Redesigning a nanobody against a DjlA-domain protein

The target is a co-chaperone DjlA N-terminal domain-containing protein from Melioribacter, possibly just one domain of it. The binder is a nanobody.

Target sequence: MELSLIDRSNYLKGILILIGKDKKLSIKEKNMFKSLGKALGFGEEFCEEVMEDLLENEYLIEEPPRFEKKEIAKLFFKDGLKLALSDGDIHLYELNWLNLVAEKNELDKEWRLYTYNNFKEYYNGFDGNFEIEKILSHQT

Starting binder sequence: EVQLQASGGGLVQAGGSLRLSCAASRSIESLIRMGWYRQAPGKQRELVASISVIEILKYPDSVKGRFAISRDNAENTVYLQMNSLKPEDTAVYYCNTITLDGESFWGQGTQVTVSS

Co-folded model of the target and the binder:
Amino acid sequence: MELSLIDRSNYLKGILILIGKDKKLSIKEKNMFKSLGKALGFGEEFCEEVMEDLLENEYLIEEPPRFEKKEIAKLFFKDGLKLALSDGDIHLYELNWLNLVAEKNELDKEWRLYTYNNFKEYYNGFDGNFEIEKILSHQT
Amino acid sequence: EVQLQASGGGLVQAGGSLRLSCAASRSIESLIRMGWYRQAPGKQRELVASISVIEILKYPDSVKGRFAISRDNAENTVYLQMNSLKPEDTAVYYCNTITLDGESFWGQGTQVTVSS
Repeated sequence: MELSLIDRSNYLKGILILIGKDKKLSIKEKNMFKSLGKALGFGEEFCEEVMEDLLENEYLIEEPPRFEKKEIAKLFFKDGLKLALSDGDIHLYELNWLNLVAEKNELDKEWRLYTYNNFKEYYNGFDGNFEIEKILSHQT
Repeated sequence: EVQLQASGGGLVQAGGSLRLSCAASRSIESLIRMGWYRQAPGKQRELVASISVIEILKYPDSVKGRFAISRDNAENTVYLQMNSLKPEDTAVYYCNTITLDGESFWGQGTQVTVSS
């Protein structure tokens, strides 16, 4: 599955909104965000810039992104859970954001509940791998 | 390589408006950041407005609320709407872009002169 620049941009934006809702980014969240950005093909300097801009930018409209395919939105939900659970239990505003994006992409509620419960039961911290990396391919 | 053509500058009275255009030689959907900078005589070039591919907008306090950056992907063009212009806005305005590979390209400047 190829990931367009638009989908990659929406993916990164959606994760940035998730981790930045309270205008506070932990060192762990910053490092995970930069690693995600690198996997999506964005440079580290760009990722640092947009994190700084988010903390200073009053204009960011938090519209849930729509991805080209539901499969991408499912990966987003899972990667969002990895980030939100990285420091312990998920905050309500983070879960609400993930659900808004899932609804925008028509993801089944039962699938969301199963996925959330599975992550909570088995997820024991970020292992360095993002779900989106499972479908990333090198383009020629 | 991206070629940028800036236009729309001119002379305007204080309180007036101008709209700058920056046409790109390739689709602006392939660019991760587009921005406008300005440089007055004897001063360093400074950021005036930027828009990222993730649609975060950035403005310094000196122009916030008066200037607006936008893009038109169909026209491969980035715009700077400048309202409530002041004499201190007088400068040469440059558009800039950054590609996904991290390369930076600059357009030729367009002069904006605001008379009191």

The site spans helical target residues, including Ser9, Lys13, Phe46, Glu49, Val50 and Asp53, and loop residues such as Phe42, Asn57 and Tyr59. The binder meets it mostly through CDR2, its second binding loop. Numbering runs sequentially along each chain, not by an antibody scheme.

All structures and effects here come from computation, not from experiment. Each variant is built on and compared with the reference, the best design so far, and every swap is in the binder.

1. Predicted affinity for the R33H and E55Y variant goes down. In the reference, Arg33 in CDR1 forms a salt bridge with target Glu49, and Glu55 in CDR2 forms one with target Lys13. The variant has no reliable pose, but losing these charge pairs is a plausible cause.

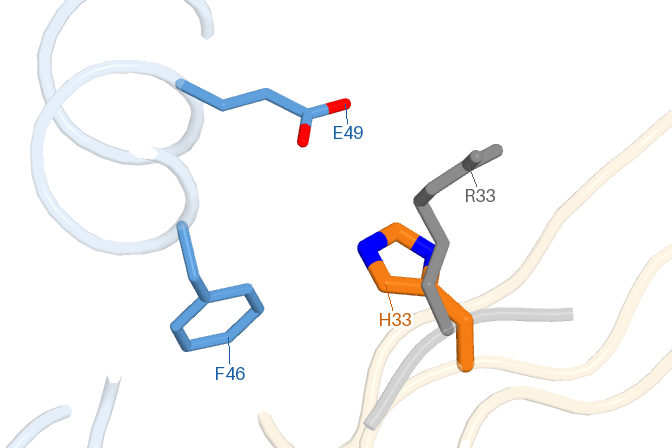
R33H beside target Phe46 and Glu49, with the old side chain gray, the new one orange and target residues blue. Only one of the repeated predictions is pictured each time, with dashes for its possible hydrogen bonds; some don't hold up in repeat predictions, and the text doesn't count them.

2. Once I56R and S104E are introduced, the binder is predicted to become much weaker. Ile56 in CDR2 rests against target Val50, Asp53 and Asn57, while Ser104 in CDR3 has no lasting contact. The new contacts are uncertain; arginine may be too long here, despite the nearby acid.

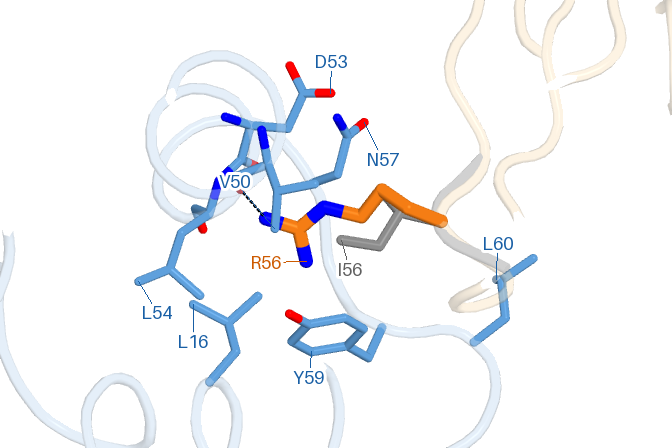
I56R with target Val50, Asp53 and Asn57.

3. With E29F and I54E, modelled binding comes out far weaker than for the reference. Glu29 in CDR1 only grazes target Leu5, whereas Ile54 in CDR2 nestles among target Ser9, Lys13 and Val50. No clear pose emerges, but burying a charge in place of that isoleucine is probably costly.

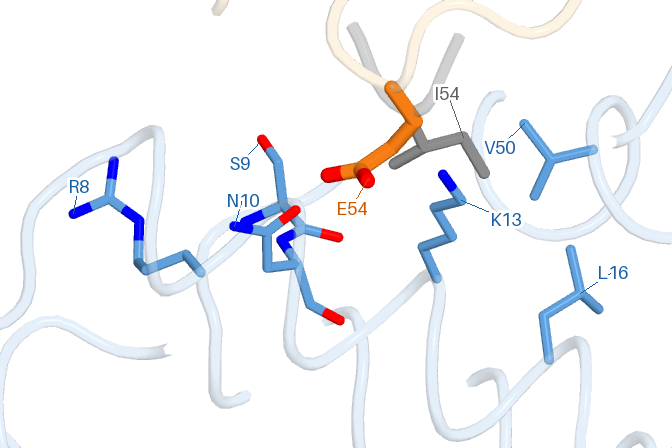
I54E overlaid on the reference pose, near target Ser9, Lys13 and Val50.

4. A quick pass on I32N and E55K suggests that they badly hurt predicted binding. Ile32 in CDR1 lies against target Phe46, a ring that polar asparagine should suit poorly, and binder Lys55 might repel target Lys13. Without a dependable pose, both explanations remain inferences.

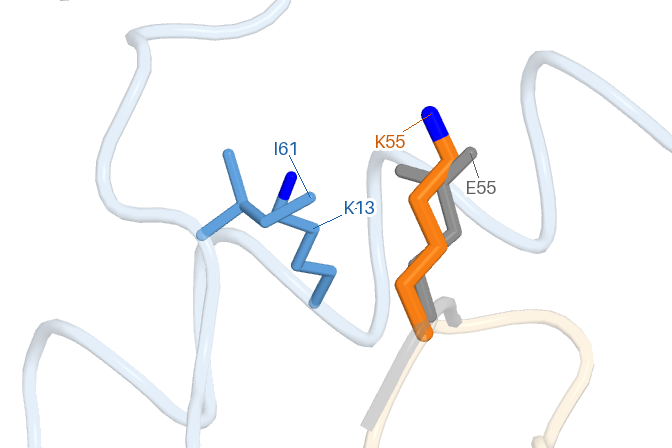
E55K with target Lys13 and Ile61.

5. L57V and L100S leave the binder's predicted hold looser than that of the reference. Leu57 in CDR2 hydrogen-bonds to target Asn57 through its backbone, which valine could also do. Leu100 in CDR3 touches target Phe42, so serine may give up useful nonpolar contact, though the variant's placement is unclear.

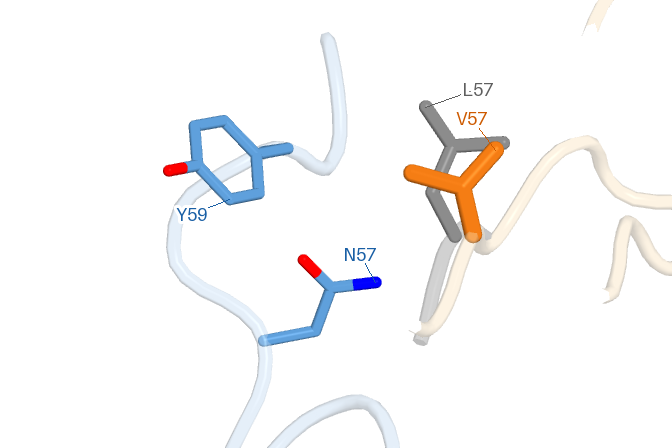
L57V with target Asn57 and Tyr59.

6. From what the model says, S30A and S52F likely diminish binding. Ser30 in CDR1 hardly reaches target Leu5, but Ser52 in CDR2 sits against target Phe46. The new pose is unresolved; a bulky ring may crowd that spot.

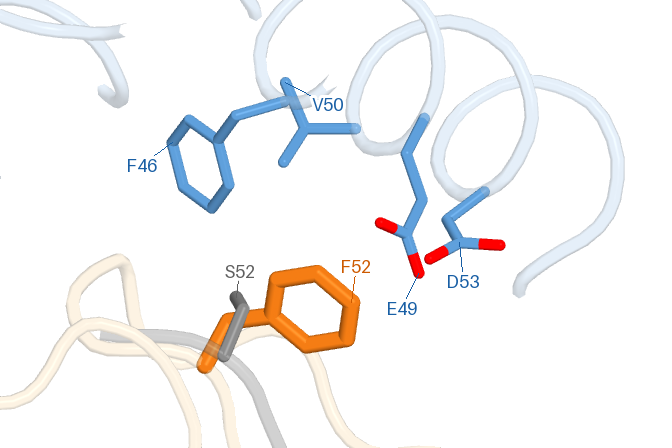
S52F with target Phe46, Glu49, Val50 and Asp53.

7. Predicted affinity for the L57Y and Y59V variant stays about the same. Binder Tyr57 keeps the backbone hydrogen bond to target Asn57, while Val59, also in CDR2, loses the old ring's contact with target Tyr59. That contact seems dispensable, unless the swaps offset each other. The starting design remains the reference.

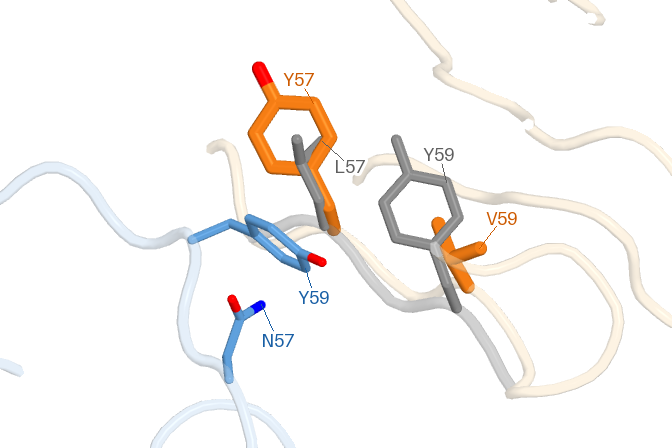
L57Y and Y59V with target Asn57 and Tyr59.

8. Once V53I and I54V are introduced, the nanobody becomes a tighter binder in the model. In CDR2, Val53 touches only target Ser9, whereas Ile53 also reaches Leu5 and Phe46. Binder Val54 keeps target Lys13 and Val50 and trades Ser9 for Leu12, while binder Ser52 loses target Phe46. Shifting bulk between neighbors may fit this nonpolar patch better. Both swaps enter the reference.

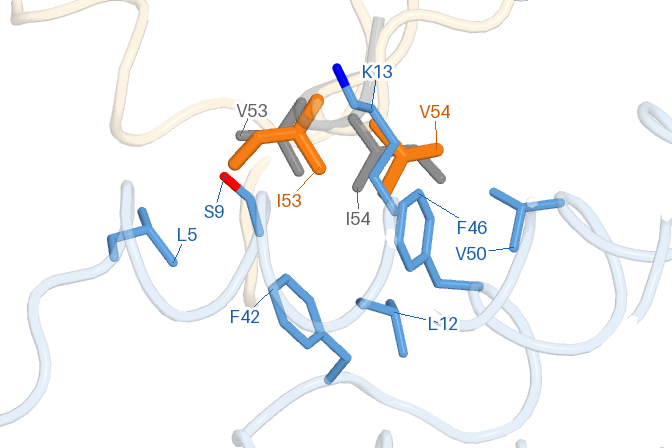
V53I and I54V with target Leu5, Ser9, Leu12 and Phe46.

9. With I32M and K58Y, computed binding comes out weaker than for the reference. Tyrosine cannot keep the salt bridge between Lys58 in CDR2 and target Asp53, and flexible methionine may sit less snugly on target Phe46. The pose is too uncertain to tell which matters.

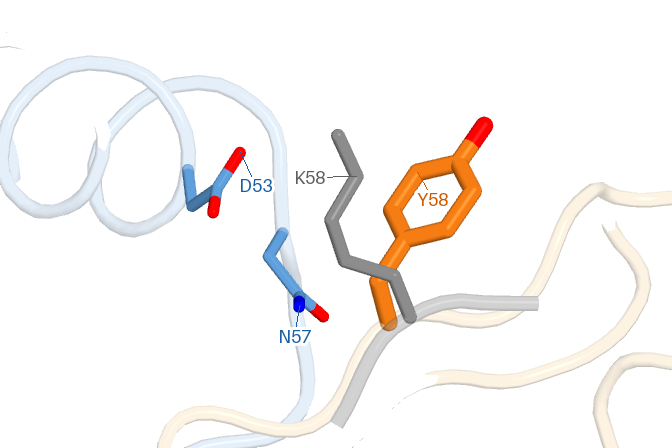
K58Y with target Asp53 and Asn57.

10. A quick pass on I32L and I56S suggests that they greatly help predicted binding. Binder Leu32 still lies on target Phe46. Binder Ser56 gives up the isoleucine's contact with target Leu60, keeps Val50 and Asp53, and adds a hydrogen bond to Asp53. A small hydroxyl side chain plausibly suits this acid, though neither swap is tested alone. Elsewhere, binder Ser52 and Val54 regain target Phe46 and Ser9, respectively, and framework Lys64 hydrogen-bonds to the backbone of target Glu56. In exchange, binder Lys58 loses its salt bridge, Leu57 a backbone bond to target Tyr59, and Leu100 its contact with target Phe42. This variant becomes the reference.

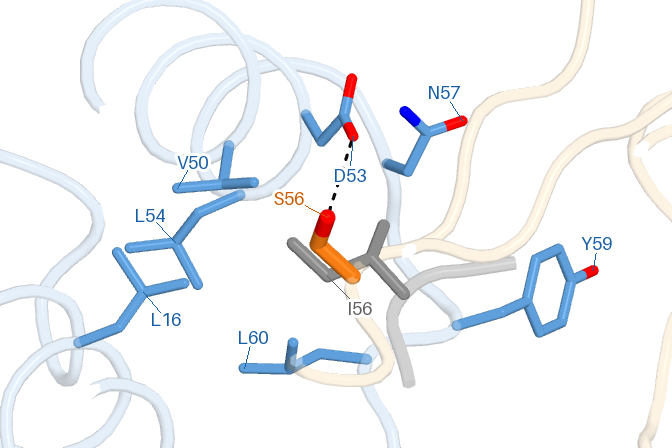
I56S with target Val50, Asp53 and Leu60.

11. L57I and L100W leave the modelled hold on the target looser. Binder Ile57 keeps the backbone bond to target Asn57 but loses the leucine's packing against target Tyr59. Binder Trp100 keeps target Leu5 and adds Gly41 and Phe42, which binder Leu32 now touches too. Given these gains, the contacts do not readily explain the decline.

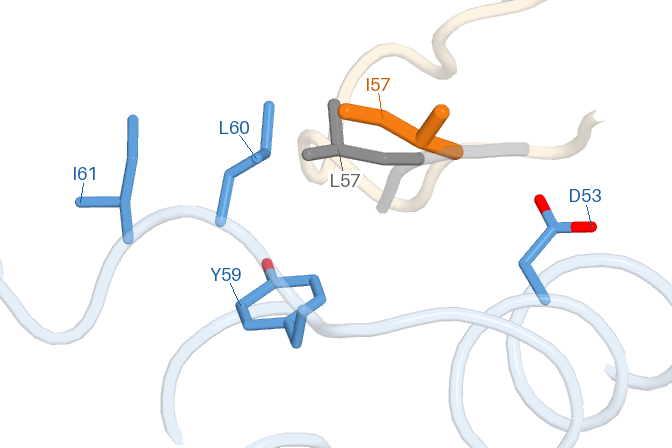
L57I with target Asp53, Tyr59, Leu60 and Ile61.

12. According to the model, V54I and S56I likely diminish binding. Both restore starting residues: Ile54 loses target Phe46, while Ile56 trades target Val50 for Leu60 and cannot hydrogen-bond to Asp53 as serine does. Binder Glu29, Ile53 and Glu55 also shed contacts, although Lys58 recovers its salt bridge and Leu32 reaches target Phe42. The smaller pair seems to seat CDR2 better.

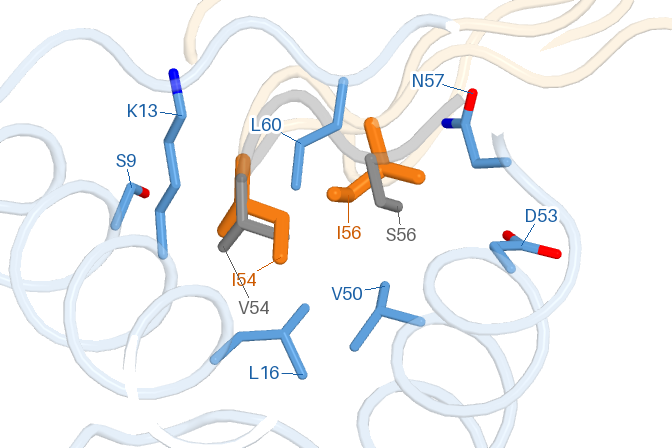
V54I and S56I with target Lys13, Val50, Asp53 and Leu60.

13. Predicted affinity for the E55F and S56R variant goes down sharply. The swaps remove the glutamate that pairs with target Lys13 and touches Ile61, and the serine that bonds to target Asp53. No trustworthy pose results; lost charge pairing and crowding may both contribute.

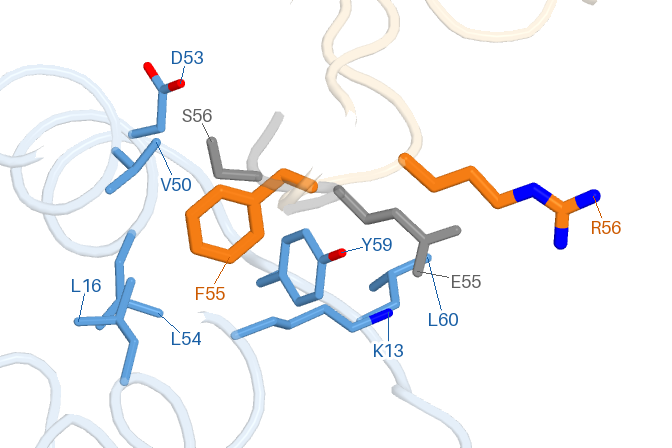
E55F and S56R with target Lys13, Val50 and Asp53.

14. Once V54T and S56N are introduced, the binder is expected to become far weaker. Binder Val54 is surrounded by target Ser9, Leu12, Lys13, Phe46 and Val50. The new contacts are unknown, but threonine may bury a hydroxyl there, and asparagine may not match serine's fit against target Asp53.

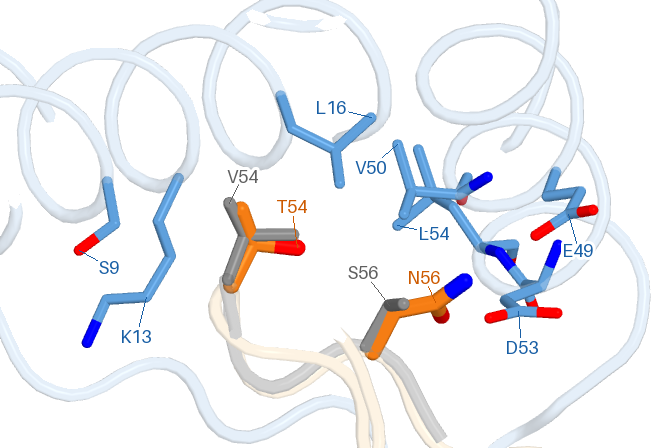
V54T and S56N overlaid on the reference pose, near target Ser9, Val50 and Asp53.

15. With S56Y and L57V, predicted binding comes out much weaker than for the reference. The variant cannot be placed reliably. Tyrosine may overfill the space by target Val50 and Asp53, and valine may fall short of target Tyr59, which binder Leu57 reaches.

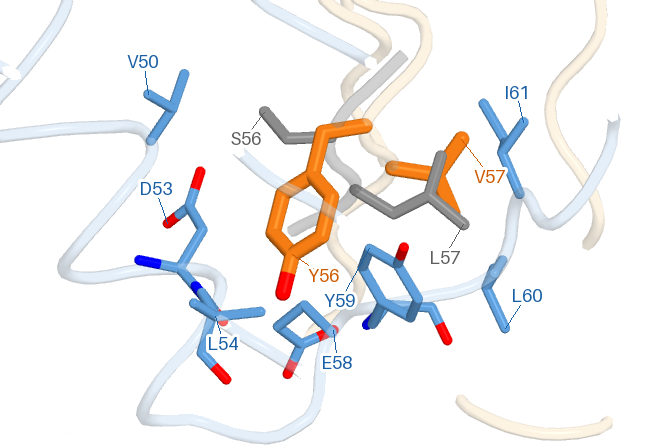
S56Y and L57V with target Val50, Asp53 and Tyr59.

16. A quick pass on E55V and S56G suggests that they severely hurt modelled binding. Valine cannot form a salt bridge with target Lys13, and glycine has no hydroxyl for target Asp53. Glycine may also loosen the loop, though no firm pose confirms this.

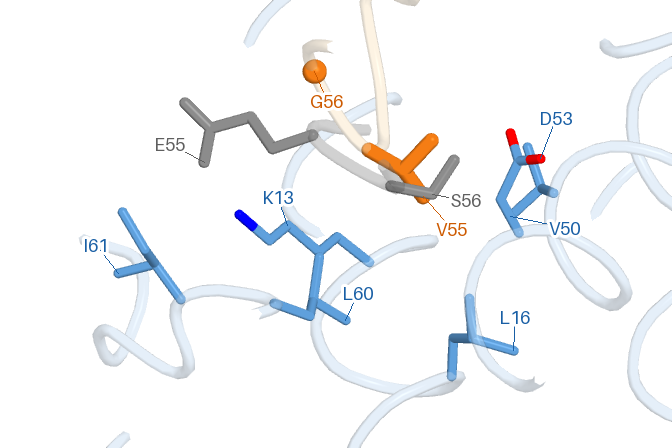
E55V and S56G with target Lys13, Asp53 and Ile61.

The best design is variant 10, which carries I32L, V53I, I54V and I56S. It is predicted to bind far better than the start, with moderate confidence in its modelled interface.

Final binder sequence: EVQLQASGGGLVQAGGSLRLSCAASRSIESLLRMGWYRQAPGKQRELVASISIVESLKYPDSVKGRFAISRDNAENTVYLQMNSLKPEDTAVYYCNTITLDGESFWGQGTQVTVSS

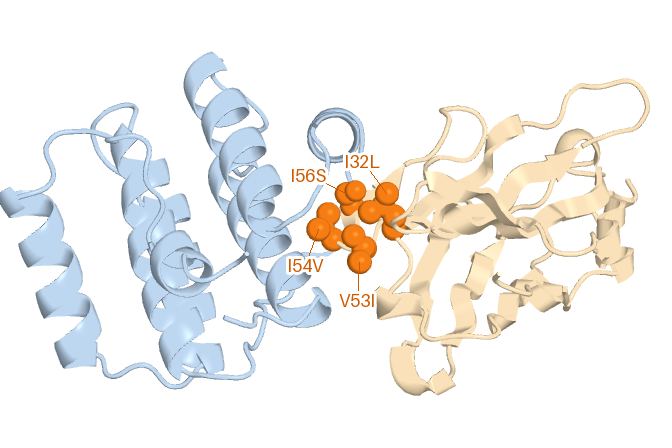
The final complex, with the target pale blue, the binder pale orange and the side chains that differ from the start as orange spheres.

The predictions favor an interface carried by a closely fitted CDR2, though paired swaps leave each residue's share uncertain. On the binder, they favor branched nonpolar Ile53 and Val54 against the target's helices, acidic Glu55 opposite target Lys13, and small, hydrogen-bonding Ser56 beside target Asp53. CDR1 appears to support this with an aliphatic residue at 32 on target Phe46 and with Arg33 pairing with target Glu49 and Asp53. In the binder, the predictions argue against polar residues at 54, losing the acid at 55, and large side chains at 52 or 56.